Q: What surface does this minibinder cover on its target, a type II RelE/ParE family toxin from Microbacteriaceae?

Target: MKLDALKPGFGDDLDDLIAREGGGAASPHPLAVRVIGLLALVASGDLAGLPLEGRKSTADLSDCRKIYFDLDPRELRPRFRLVYRLLPNEDRATRVQAVAVGRRADLDAYARAARNLGRP

Starting binder: MSKEIIEFIENIREFISSLSGKVSKENSKLLNEVEEEIKKKPKPQTPEEDTLLLKEIGEKLSQ

A: The three-helix binder covers the target helix running from A32 to S44, the strand from K2 to A5, and nearby residues including F10, D15, S27 and D46. All structures and binding effects here are computed predictions, not measurements.

Q: What does I12M/L19M do to the starting binder?

A: Predicted affinity is lower. In helix 1, M12 keeps the target's A40 and adds L3, while in the following loop M19 keeps the target's F10 but loses I36. Either substitution could be responsible, and the start remains the parent, the design each variant is built on and compared with.

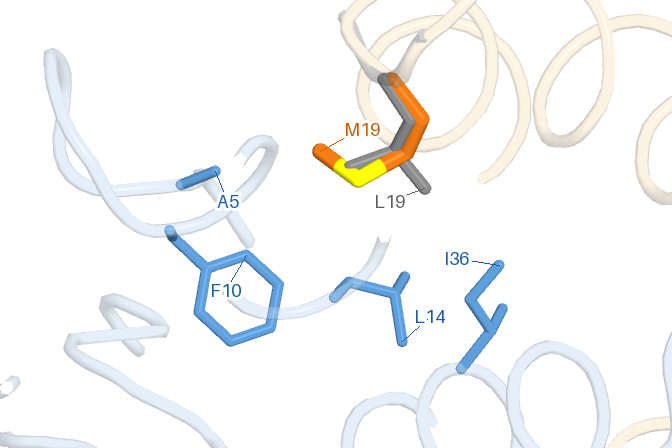
L19M near target F10 and I36, with the old side chain gray, the new one orange and target residues blue. Throughout, dashed lines are the polar contacts of just the one model drawn; the text goes by what most predictions agree on, which may be fewer bonds.

Q: And I12A/N27R?

A: The modelled interaction gets much weaker, with no reliable placement of the binder. In the parent, I12 meets the target's A40, and N27 in helix 2 meets its I36. Removing hydrophobic bulk or bringing a long, charged side chain to that nonpolar patch could each hurt.

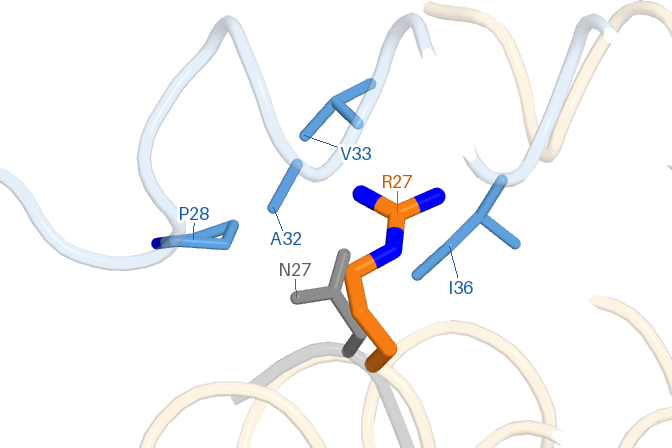
N27R near target V33 and I36.

Q: How does F15V fare?

A: It is expected to be a much weaker binder. F15, in helix 1, spans the target's L3, D4, A5, L39 and A98. Valine retains the strand from L3 to A5 but misses L39 and A98, suggesting it is too short to fill this site.

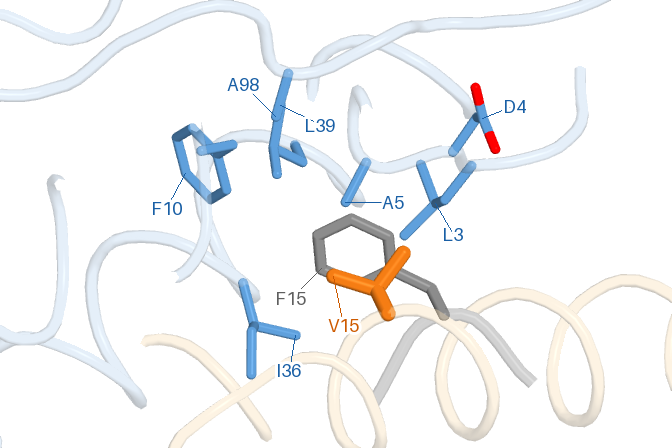
F15V with target L3, A5, L39 and A98.

Q: What about L19V?

A: Predicted affinity drops. Valine still touches the target's F10 but loses I36, as methionine does. Leucine's length and branching seem suited to bridging the two. The parent stays.

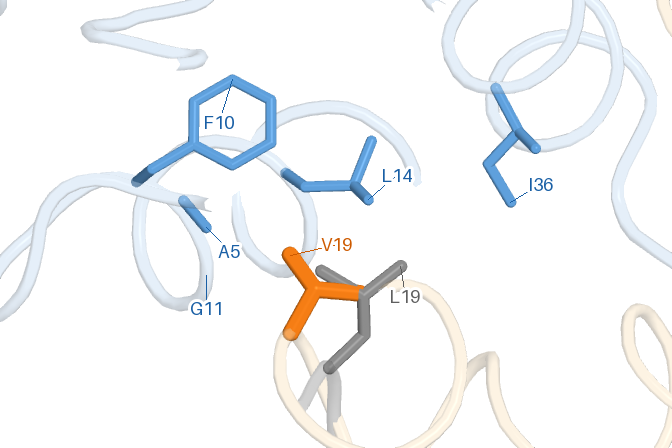
L19V with target F10, L14 and I36.

Q: What follows from F8W/L61E?

A: The modelled interaction weakens sharply, and the binder shifts. W8, in helix 1, keeps phenylalanine's contacts with the target's A40, A43 and S44. In helix 3, L61 skims the target's V33, G37 and A40, whereas E61 only grazes D106. The binder's L19 and N27 both lose target I36. The larger ring, the new charge or both may be responsible.

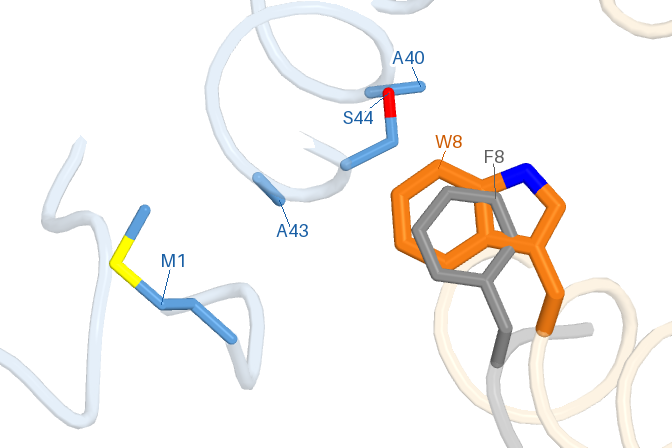
F8W beside target A40, A43 and S44.

Q: And F15L/L19I?

A: Predicted affinity is far lower, and no dependable binding arrangement emerges. Both side chains stay hydrophobic, so shape probably matters to the parent's fit against the target's L39, F10 and I36, though the two effects cannot be separated.

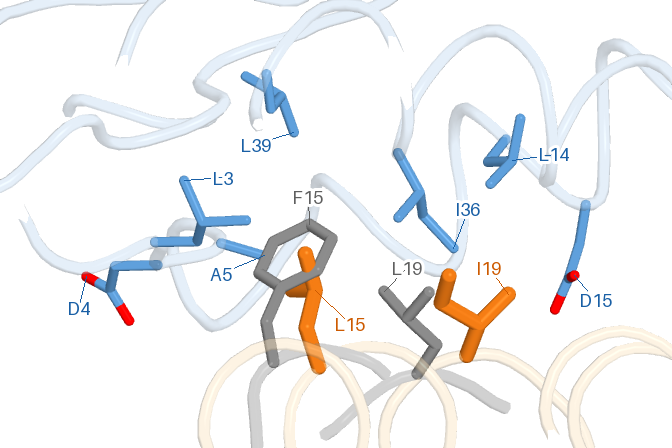
F15L/L19I near target L3, I36 and L39.

Q: What does S62E do?

A: This variant is expected to be a weaker binder. S62, in helix 3, rests against the target's G37. Glutamate keeps that contact, adds L38 and forms a salt bridge with R34. These gains do not explain the decline, and the substitution is left behind.

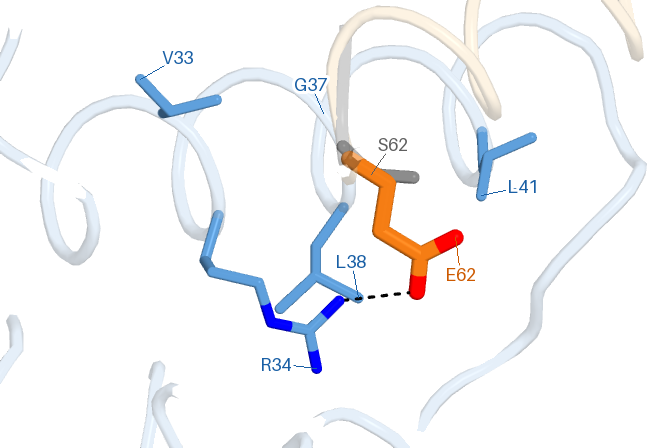
S62E with target R34, G37 and L38.

Q: How about T51Q?

A: The modelled interaction gets stronger. T51, in helix 3, hardly reaches the target's D46, while glutamine hydrogen-bonds to both D46 and the backbone of S44. Its longer side chain apparently puts an amide within reach of these polar groups. This variant becomes the parent.

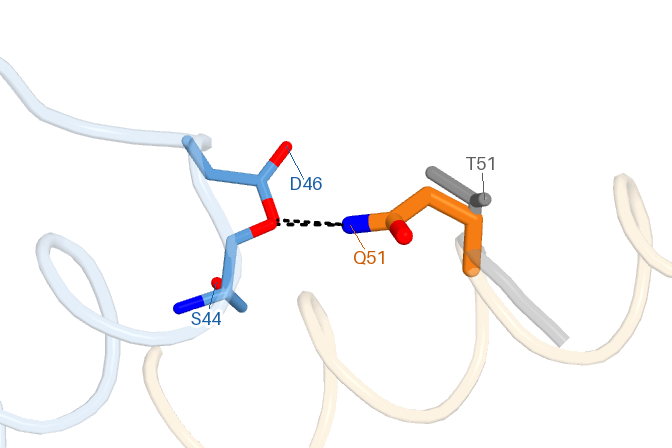
T51Q with target S44 and D46.

Q: What happens with F15Y/L61F?

A: Predicted affinity falls far below the new parent's. Y15 gains the target's I36 but loses A98, while F61 settles against its V33 and forms a backbone hydrogen bond with R34. Helix 1 loses contact with target A43 and S44 at F8, and with A40 at I12. Tyrosine's hydroxyl may fit poorly in a hydrophobic site, but this pair cannot establish that.

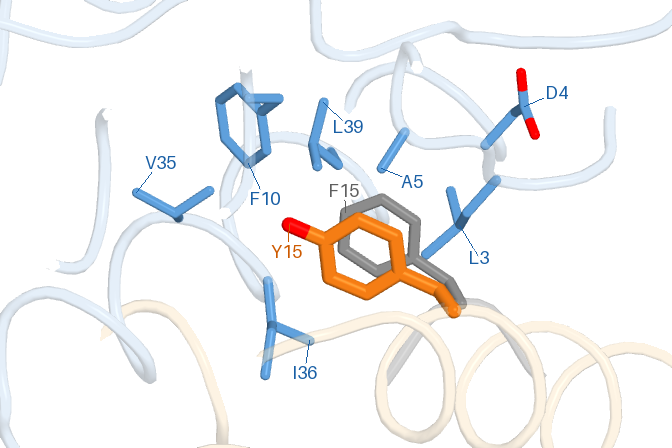
F15Y with target L3, I36 and L39.

Q: And L19M/N27D?

A: A much weaker binder is expected. M19 keeps the target's F10 and trades I36 for L14. D27 also leaves I36, only brushing target P28, H29 and V33. Losing cover over that hydrophobic residue is a plausible cause, with neither substitution isolated.

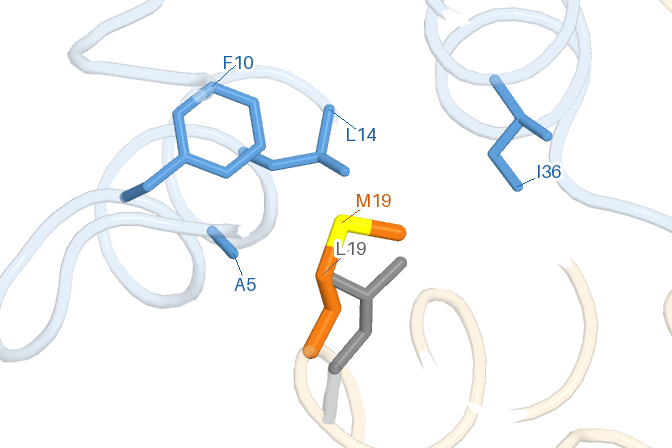
L19M beside target F10, L14 and I36.

Q: What does F8H/D50N give?

A: Predicted affinity is higher. The smaller, more polar H8 keeps the target's A43 and S44 but lets go of A40, and the binder's N11 gains contact with target L3. Position 50, in helix 3, makes no lasting target contact before or after, though it sheds a negative charge. The contacts do not show which change helps. Both join Q51 in the new parent.

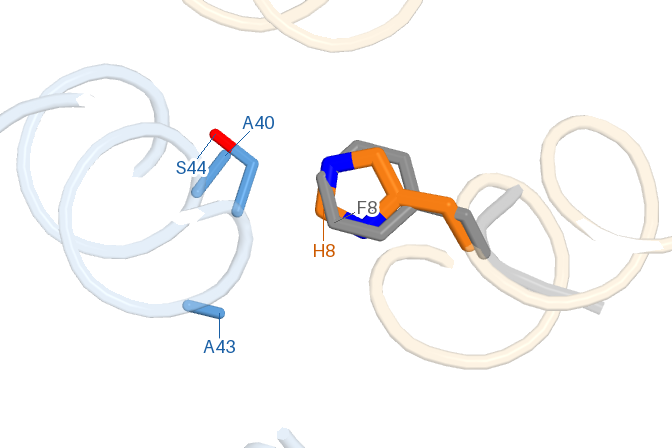
F8H with target A40, A43 and S44.

Q: How does S62R compare?

A: The modelled interaction is about the same. Like serine in this parent, arginine touches the target's G37 and hydrogen-bonds through its backbone to R34. It also reaches target L41, without evident benefit, so serine stays.

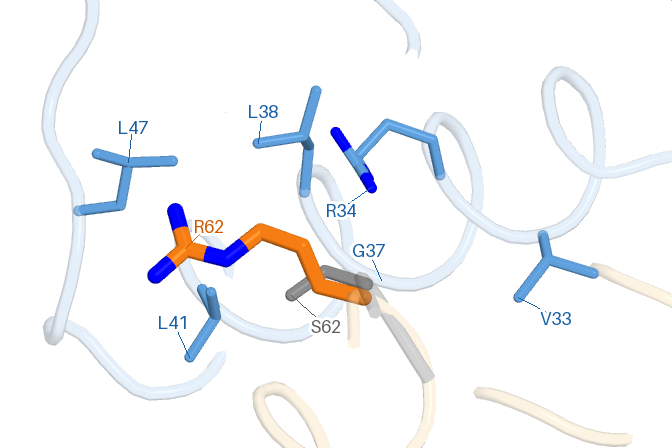
S62R with target R34, G37 and L41.

Q: What about E59Y?

A: Predicted affinity hardly moves. In helix 3, tyrosine turns glutamate's glancing contact with the target's L41 into real packing. A ring suits leucine chemically, but covering L41 again seems to add little, and E59 is retained.

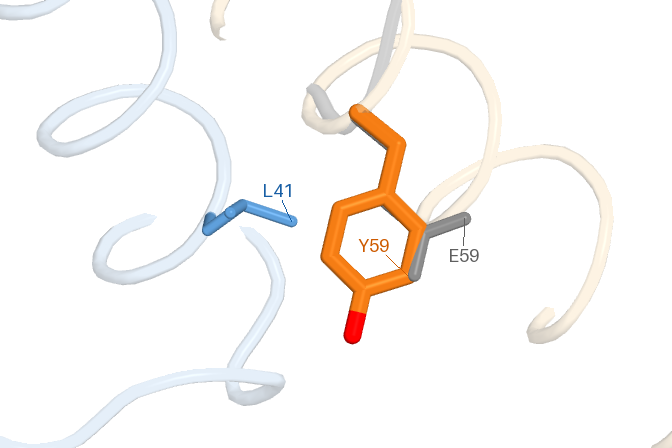
E59Y beside target L41.

Q: And K55W?

A: It is expected to bind about as well as the parent, which stays. Tryptophan lies against the target's D46 as lysine does, so a positive charge appears dispensable at this helix 3 position. Elsewhere, the binder's N11 loses its hold on target L3.

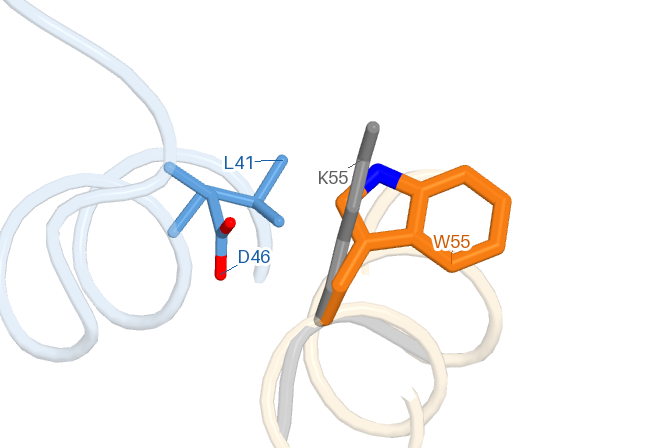
K55W with target L41 and D46.

Q: What does L61F do alone?

A: The modelled interaction is essentially unchanged, so L61 stays. Phenylalanine presses against the target's V33, I36 and G37, which leucine only skims, while the binder's N11 loses hydrogen bonds to the target backbone at M1 and L3. This tolerance points toward F15Y as the trouble in the earlier pair, although the parent differs.

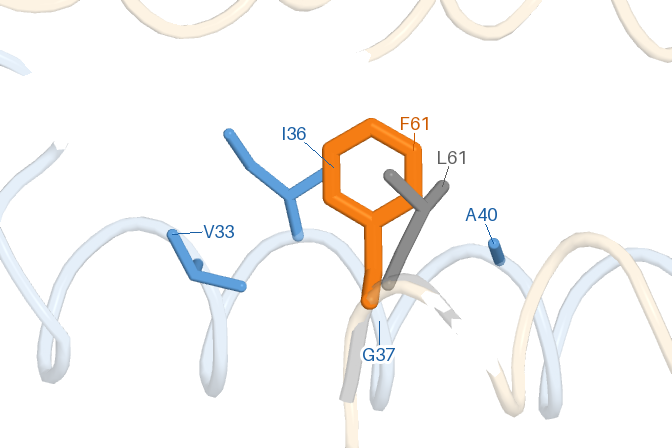
L61F with target V33, I36 and G37.

Q: And L61M?

A: Predicted affinity is similar to the parent's, and the variant is not kept. Methionine also just grazes the target's V33, I36 and G37, and the binder's S62 loses its backbone hydrogen bond to target R34. Position 61 seems to accept several hydrophobic shapes.

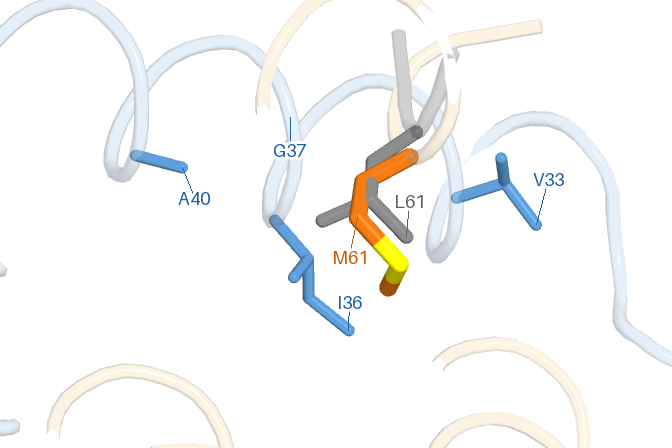
L61M with target V33, I36 and G37.

Q: Which design comes out best overall?

A: The one carrying F8H/D50N/T51Q. It has a confidently modelled interface and higher predicted affinity than the start.

Final binder: MSKEIIEHIENIREFISSLSGKVSKENSKLLNEVEEEIKKKPKPQTPEENQLLLKEIGEKLSQ

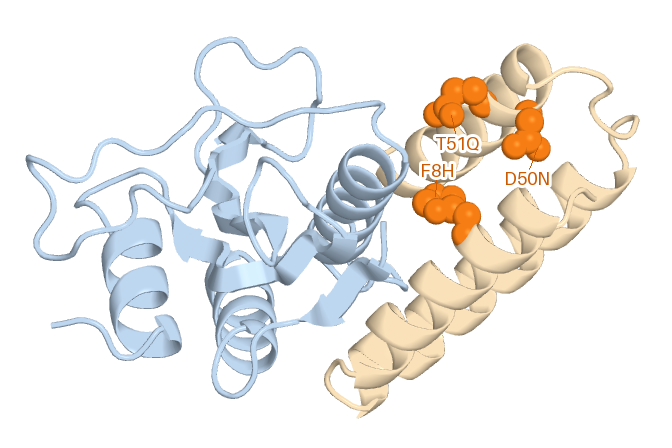
The whole final complex, with the target pale blue, the binder pale orange and side chains that differ from the start as orange spheres.

Q: What does this target want from a binder?

A: The predictions favor a closely fitted hydrophobic center: binder F15 spanning the target's L3, L39 and A98, and L19 bridging its F10 and I36. Binder I12 against target A40 and N27 against I36 also look worth keeping, though each is only changed in pairs.

Around that center, they favor polar side chains with enough reach, especially Q51 for the target's S44 and D46. In the final model, the binder's N11 hydrogen-bonds to the target backbone at M1 and L3, E14 pairs with K2, S20 with D15 and E26 with S27. Binder H8 and N50 are favored as a pair.

They argue against valine at binder position 15 or 19 and glutamate at 62, and suggest caution with other replacements for F15 and L19 or a charge at 27 or 61. Bulkier side chains at 55, 59, 61 and 62 can be tolerated, but extra contact there brings no predicted gain.